Client: The target is a ShlB/FhaC/HecB family hemolysin secretion/activation protein.

Its sequence: MPFALSDQRLRYIGSWRSQWNRTPLVPQDRFSIGGRYSVRGFDGENILSADRGWTLRNEVGLALGQTGQELYTGVDYGEVSGQASKFLIGKRLAGAVVGVRGGYKGLSYDWSVGTPLKKPDGFKTANVTSDFTVIWSF

The starting antibody Fv: VH: EVQLVQSGAEVKKPGSSVKVSCKASGGTFSEYADNWVRQAPGQGLEWMGGINPKDGLINYAQKFQGRVTITADESTSTAYMELSSLRSEDTAVYFCARLTEKYDYAMDIWGQGTMVTVSS VL: QSVLTQPPSASGTPGLRVTISCSGSSSNIGIDDVNWYQHLPGTAPKLLIHSNNKRPSGVPDRFSGSKSGTSASLAISGLQSEDEADYYCAAWDDFFDRWVFGGGTKLTVL

The two are predicted to dock like this:
Amino acid sequence: MPFALSDQRLRYIGSWRSQWNRTPLVPQDRFSIGGRYSVRGFDGENILSADRGWTLRNEVGLALGQTGQELYTGVDYGEVSGQASKFLIGKRLAGAVVGVRGGYKGLSYDWSVGTPLKKPDGFKTANVTSDFTVIWSF
Amino acid sequence: EVQLVQSGAEVKKPGSSVKVSCKASGGTFSEYADNWVRQAPGQGLEWMGGINPKDGLINYAQKFQGRVTITADESTSTAYMELSSLRSEDTAVYFCARLTEKYDYAMDIWGQGTMVTVSS
Amino acid sequence: QSVLTQPPSASGTPGLRVTISCSGSSSNIGIDDVNWYQHLPGTAPKLLIHSNNKRPSGVPDRFSGSKSGTSASLAISGLQSEDEADYYCAAWDDFFDRWVFGGGTKLTVL
């Protein structure tokens, strides 16, 4: 007898981050976009940075049966502004990511591949990025 | 101190293109953006776009999008603005202007201007 | 039509004071600094005021600026005949990512 039961669990994770002020900031306090921790799909060698900005990270995950693994895709968007941004002729980045995460015997991992979707003319970044993280708990 | 020297006046026919150069002399020890601003006869100043040569980032005013091309050649310290599909209302003096962090990003260094006349 | 609004002309008597207004919006003057440029026809524009009220090196202290809300003002005291010029306010528009200028004010010194 064929057993055709599928327990497809989808989850959405949204993350909003913003910084807003009315005065110029020193460079280390500025809001930055482009890279693993802001707008994914960018290699992080070049970033957009200004006194104000926001990011929205969107992720949809699909649990892969009972394996403890999750396949996910994400689209991230970010925008910066402020007086220091006058050197930055573009203000906006968007990127996409696909990845897999999970755990096995106290190890957890996350492996993703990303690409830019929107960037200013002349903004240099890799066409494809790959990120891999492993955490061992004991 | 940096000085900006622009190419000479040009007379063009409608439908053609013009390319204006802006050569910087003096050191470029800080990051900068070069901007293009025009003034038609009897009119005010109008920003056209700009370029940051360090990263190659370019920003065009929407009015000129599709007709304007701004480039820079760092080996010659020269920025260029090309305006295509010229019309008689494009008759104007075209300025290049540079900003840096000095004076909080105001355009403090200006070229002498380039007169472009579009007539049949 | 210019994004920033200035009176098209102003006049003053030598030795007296004149002001030139500039009105913008919350996306430009409301959150970014105002600059002022002096433009003598046939020459390049010259930066007169930056950061709303500061003078670059070489600008006489009879030129002053102020900003309140979405409006700014340039004041010229002790008018001299060489002050006869066009004056432009400018600001970065943070919403549209562009420099915006006023329409200019032609100052006549009589």

Consultant: Every structure and outcome here is a prediction, with no binding measurement behind it.

Client: Numbering each chain sequentially, what do heavy D55L, L57I and N59D do?

Consultant: This candidate ranks higher and becomes the parent sequence. In CDR-H2, heavy D55 only grazes target G122, whereas leucine lies against target N46 and F123 and forms a backbone hydrogen bond with target K124. Heavy I57 keeps target I89 and F123 and trades L88 for P120, while heavy D59 hardly engages. Leucine plausibly suits this largely nonpolar patch better than a charge, though the replacements share the credit.

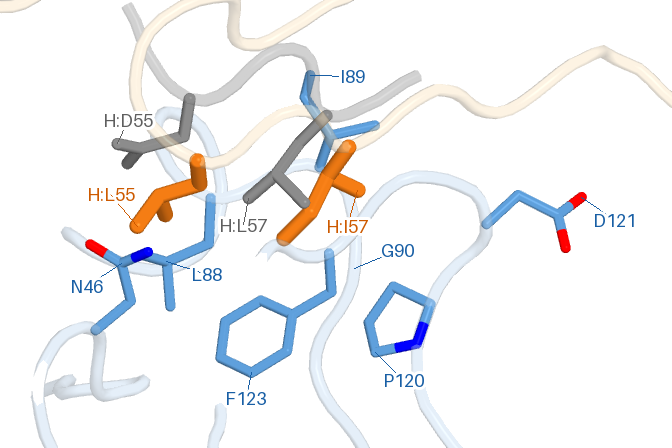
Heavy L57I and D55L, old side chains gray and new orange, with target N46, I89, P120 and F123 in blue. The close-ups each come from a single predicted structure, whose polar contacts are dashed; only those that persist from model to model count as bonds in the text.

Client: What about heavy L55F and Y105S with light D32E?

Consultant: They are predicted to impair binding severely, and no reliable pose emerges. In the parent sequence, heavy Y105 of CDR-H3 covers target Q83, A84, K86 and F87, a helical surface probably too broad for serine. The other replacements may also contribute.

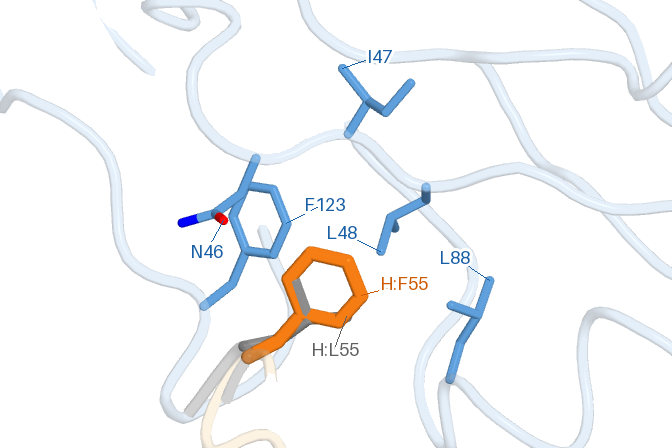
Heavy L55F with target N46, L88 and F123.

Client: And heavy G50P with light D94N?

Consultant: That candidate ranks lower. Its placement is uncertain, but asparagine lacks the charge for light D94's salt bridge to target R52. Proline might also strain the backbone at heavy G50, which skims target I89.

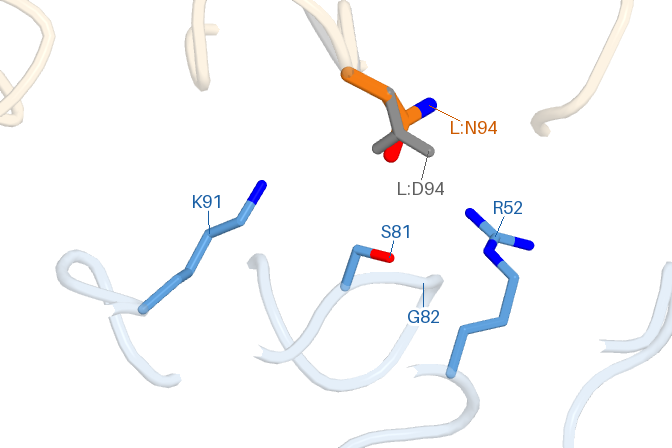
Light D94N, overlaid on the parent pose, with target R52 and K91.

Client: How do heavy I58F and light D32H and D33H fare?

Consultant: A much weaker binder is expected, with no dependable pose. Light D33 in CDR-L1 hydrogen-bonds to target Q83, and bulkier histidines may disturb that fit. Heavy I58 bonds to target D121 through its backbone, so phenylalanine's effect is unclear.

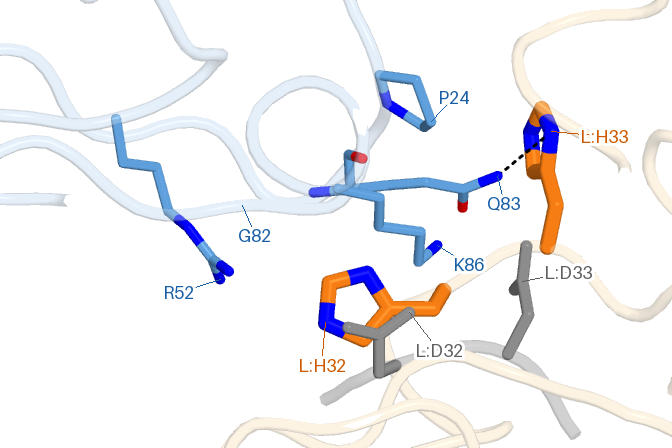
Light D32H and D33H near target Q83 and K86.

Client: Suppose the replacements are heavy L55D and I57L?

Consultant: These reversions are expected to hurt badly. The candidate cannot be placed with confidence, but the result suggests that the packing of heavy L55, I57 or both around target F123 matters.

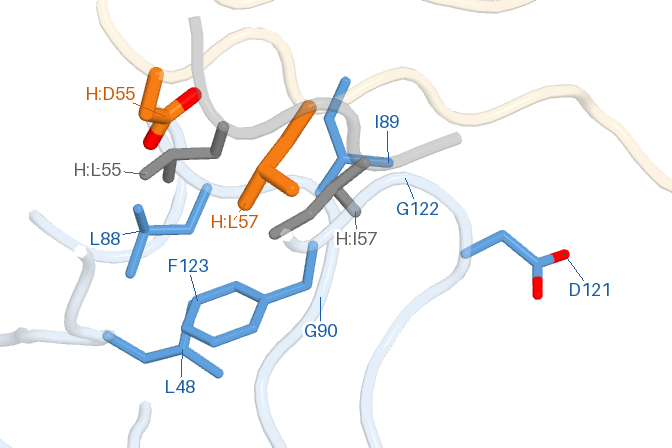
Heavy I57L and L55D beside target L88, I89 and F123.

Client: What happens with heavy N52L and L55F?

Consultant: The pair ranks far lower and has no trustworthy pose. Heavy N52 hydrogen-bonds to the backbone of target F87, which a leucine side chain cannot do. Phenylalanine may also fit poorly where heavy L55 meets target N46 and F123.

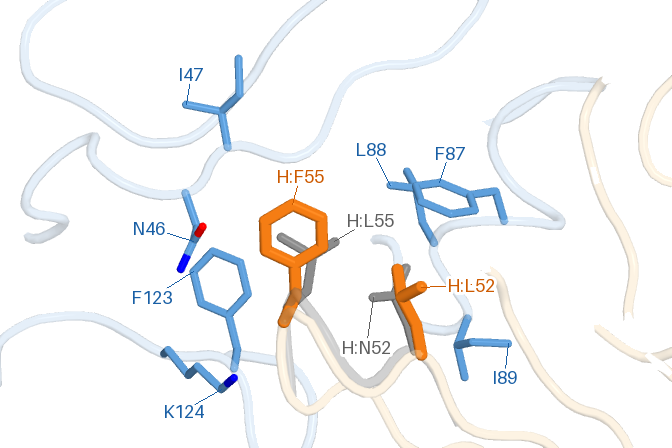
Heavy L55F and N52L, overlaid on the parent pose, with target N46, F87 and F123.

Client: And heavy I51V, L55N and L99Q?

Consultant: Predicted binding is greatly impaired, and the new contacts are uncertain. Heavy L55 and L99 rest on target F123 and F87 respectively, and polar amides probably suit those rings less well. Heavy I51 has only a glancing contact with target I89 to lose.

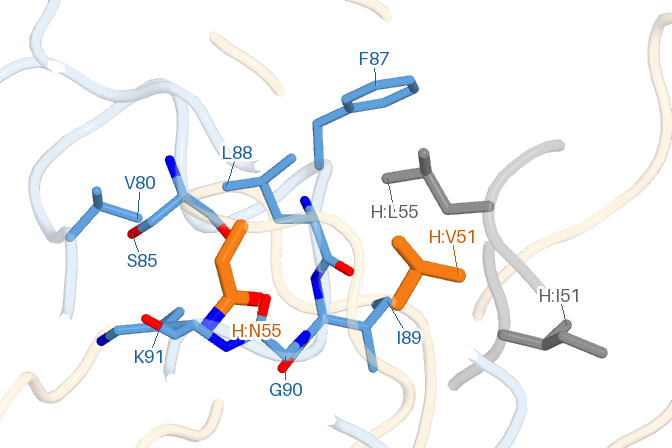
Heavy L55N and I51V, overlaid on the parent pose, with target F87, L88 and I89.

Client: What comes of heavy A33L with light D33N?

Consultant: This is expected to be a far weaker binder, and no pose is convincing. Heavy A33 in CDR-H1 sits against target I89, where leucine may lack room. Removing light D33's charge could also weaken its hydrogen bond to target Q83.

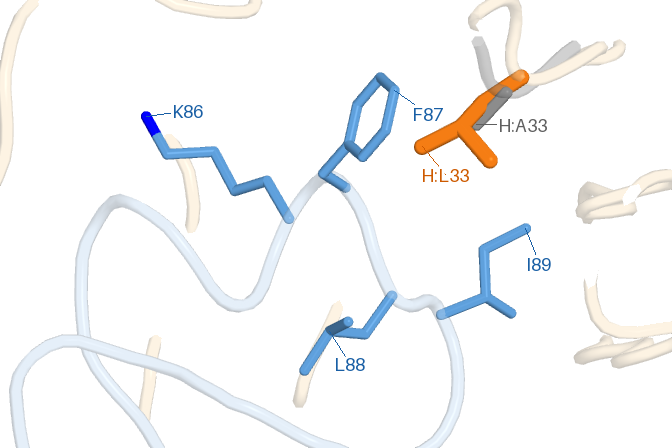
Heavy A33L with target F87 and I89.

Client: How about heavy I51L and I58K with light D97E?

Consultant: The modelled interface improves, making this the parent sequence. Heavy K58 keeps the backbone bond to target D121 and adds packing against it, perhaps helped by their opposite charges. Light E97 in CDR-L3 retains the salt bridges to target K91 and R92, and heavy position 51 still just brushes target I89. No replacement can be credited alone.

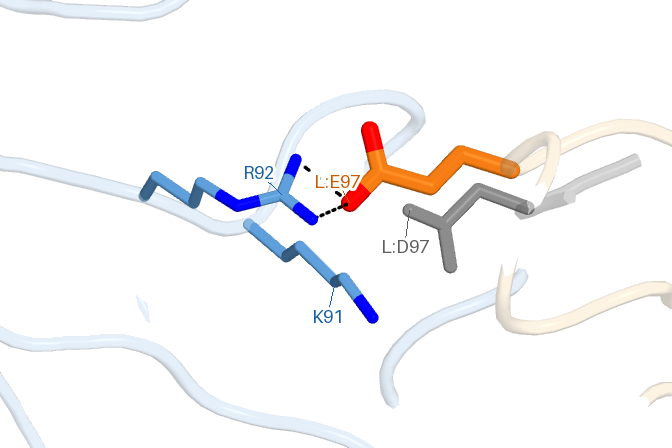
Light D97E beside target K91 and R92.

Client: What do heavy L55F and K58R give?

Consultant: They give a candidate that ranks much lower. Heavy R58 preserves lysine's contacts with target D121. Heavy F55 still meets target N46 and L88, but loses target F123 and the backbone bond to K124. That points to the larger ring as the likelier cause.

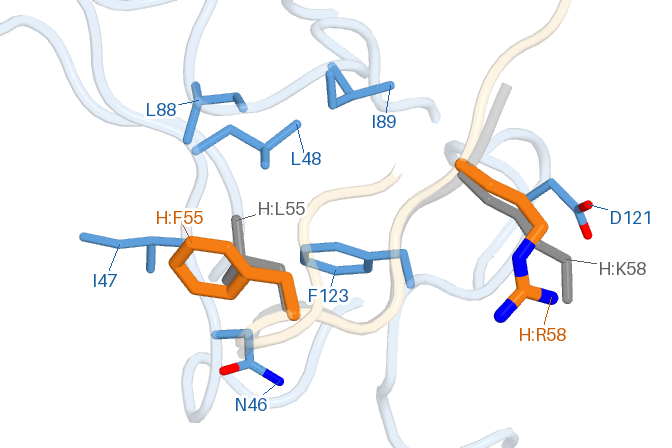
Heavy L55F and K58R with target N46, L88, D121 and F123.

Client: And heavy I57M with Y105T?

Consultant: Together they are expected to hurt considerably. With no credible pose, I can only infer that threonine is too short to replace heavy Y105's helix packing and hydrogen bond to target R30. Flexible methionine may also settle less well than heavy I57 among target I89, P120 and F123.

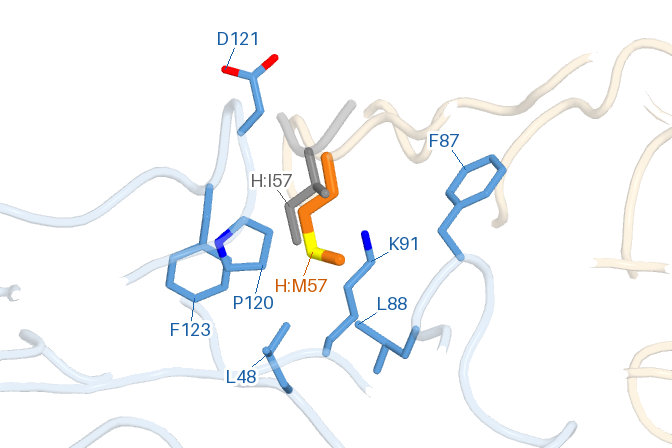
Heavy I57M near target P120 and F123.

Client: What follows from heavy E31D and Y105S?

Consultant: The modelled interface deteriorates. Heavy D31 still contacts target F87, but heavy S105 keeps only target K86, giving up Q83, A84, F87 and the hydrogen bond to R30. Light D94 also loses its backbone bond to target K91. Heavy E101 now reaches target F87, apparently without making up for the missing ring.

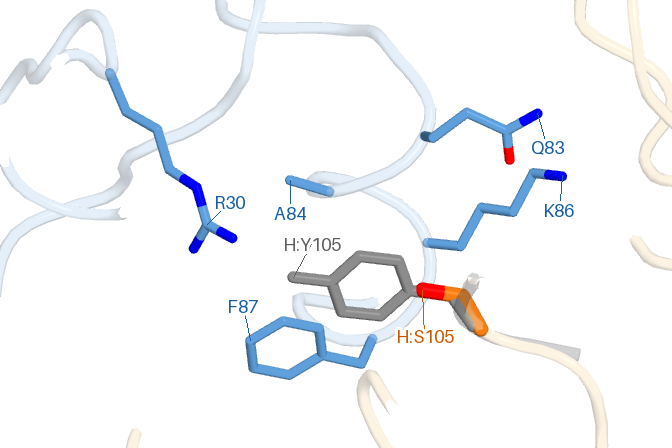
Heavy Y105S with target R30, Q83, A84, K86 and F87.

Client: Where do heavy Y32R and D59N lead?

Consultant: They are predicted to improve binding, and both enter the parent sequence. The restored heavy N59 nestles against target I89, which aspartate scarcely reaches; a neutral amide may be easier to accommodate there. Heavy position 32 stays marginal to target F87, and light E97 loses its salt bridge to target K91, so the contacts explain the gain only partly.

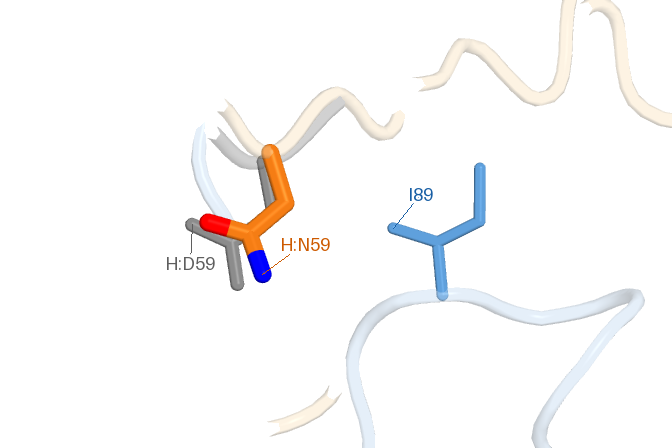
Heavy D59N beside target I89.

Client: What about heavy Y105W with light W99D?

Consultant: Here the modelled interface deteriorates sharply. Light D99 swaps packing against target K86 for a salt bridge, while heavy W105 all but leaves the helix. The antibody shifts, gaining light-chain contacts with target R52 but losing hydrogen bonds from heavy N52 to target F87 and from heavy P53 and K54 to target K124. New charge pairs seem poor compensation.

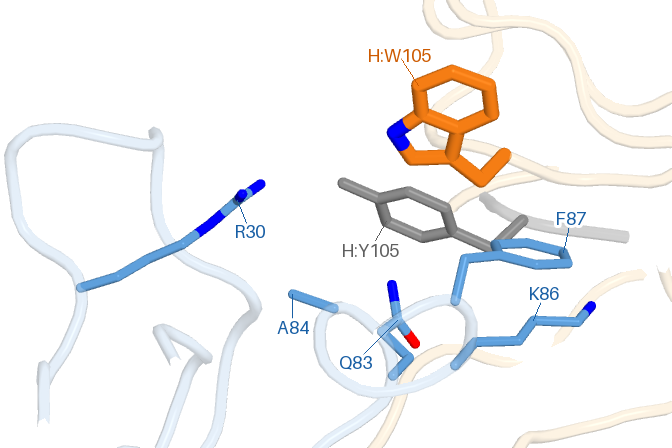
Heavy Y105W with target Q83, K86 and F87.

Client: And heavy N52L with K58I?

Consultant: That combination ranks far lower. Heavy L52 lies against target F87 and L88 but forfeits asparagine's hydrogen bond. Heavy I58 keeps only the backbone bond to target D121, and heavy K54 loses its bond to target K124. These losses apparently outweigh gains such as a salt bridge from light D32 to target K86.

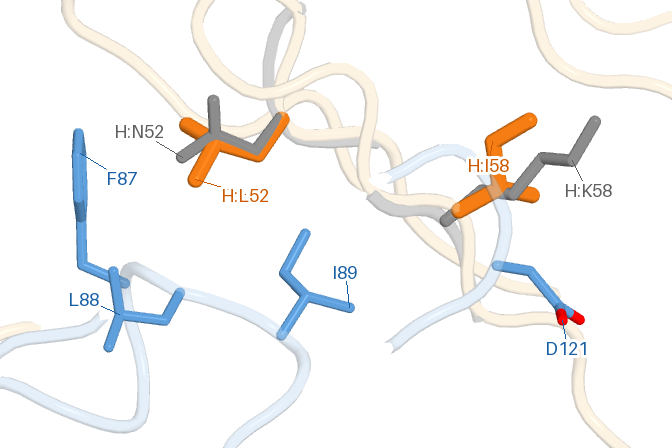
Heavy N52L and K58I with target F87, L88 and D121.

Client: Which design is best overall?

Consultant: The one carrying heavy Y32R, I51L, D55L, L57I and I58K with light D97E. It ranks far higher than the start, and its interface is predicted with moderate confidence.

Its sequence: VH: EVQLVQSGAEVKKPGSSVKVSCKASGGTFSERADNWVRQAPGQGLEWMGGLNPKLGIKNYAQKFQGRVTITADESTSTAYMELSSLRSEDTAVYFCARLTEKYDYAMDIWGQGTMVTVSS VL: QSVLTQPPSASGTPGLRVTISCSGSSSNIGIDDVNWYQHLPGTAPKLLIHSNNKRPSGVPDRFSGSKSGTSASLAISGLQSEDEADYYCAAWDDFFERWVFGGGTKLTVL

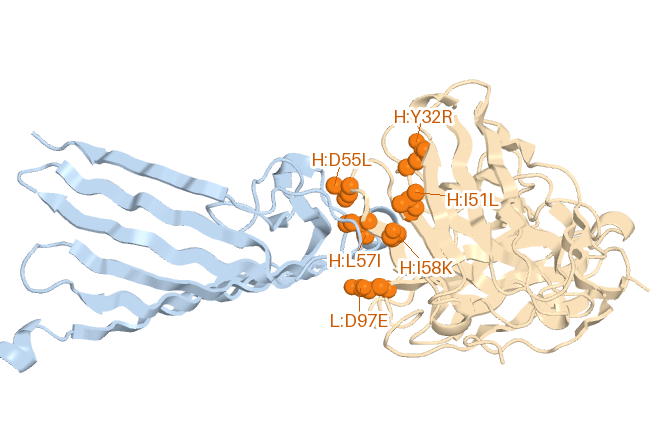
The final complex, target pale blue and binder pale orange, with side chains that differ from the start as orange spheres.

Client: What does this target want from a binder?

Consultant: The predictions favor aliphatic side chains at heavy L55 and I57 against the target's I89, P120 and F123 patch, flanked by CDR-H2 backbone bonds to target D121 and K124. They also favor lysine at heavy 58, a neutral amide at heavy 59, and asparagine at heavy 52 to bond with the backbone of target F87.

On the target helix around K86 and F87, they favor broad packing from heavy Y105 and L99 and light W92 and W99. Acidic side chains suit light 33, facing target Q83, and light 94 and 97, facing target K91 and R92.

Because the replacements come in groups, individual preferences remain inferences. Still, the predictions argue against aromatic or polar residues at heavy 55, leucine at heavy 52, small residues at heavy 105, and trading aromatic packing for a salt bridge.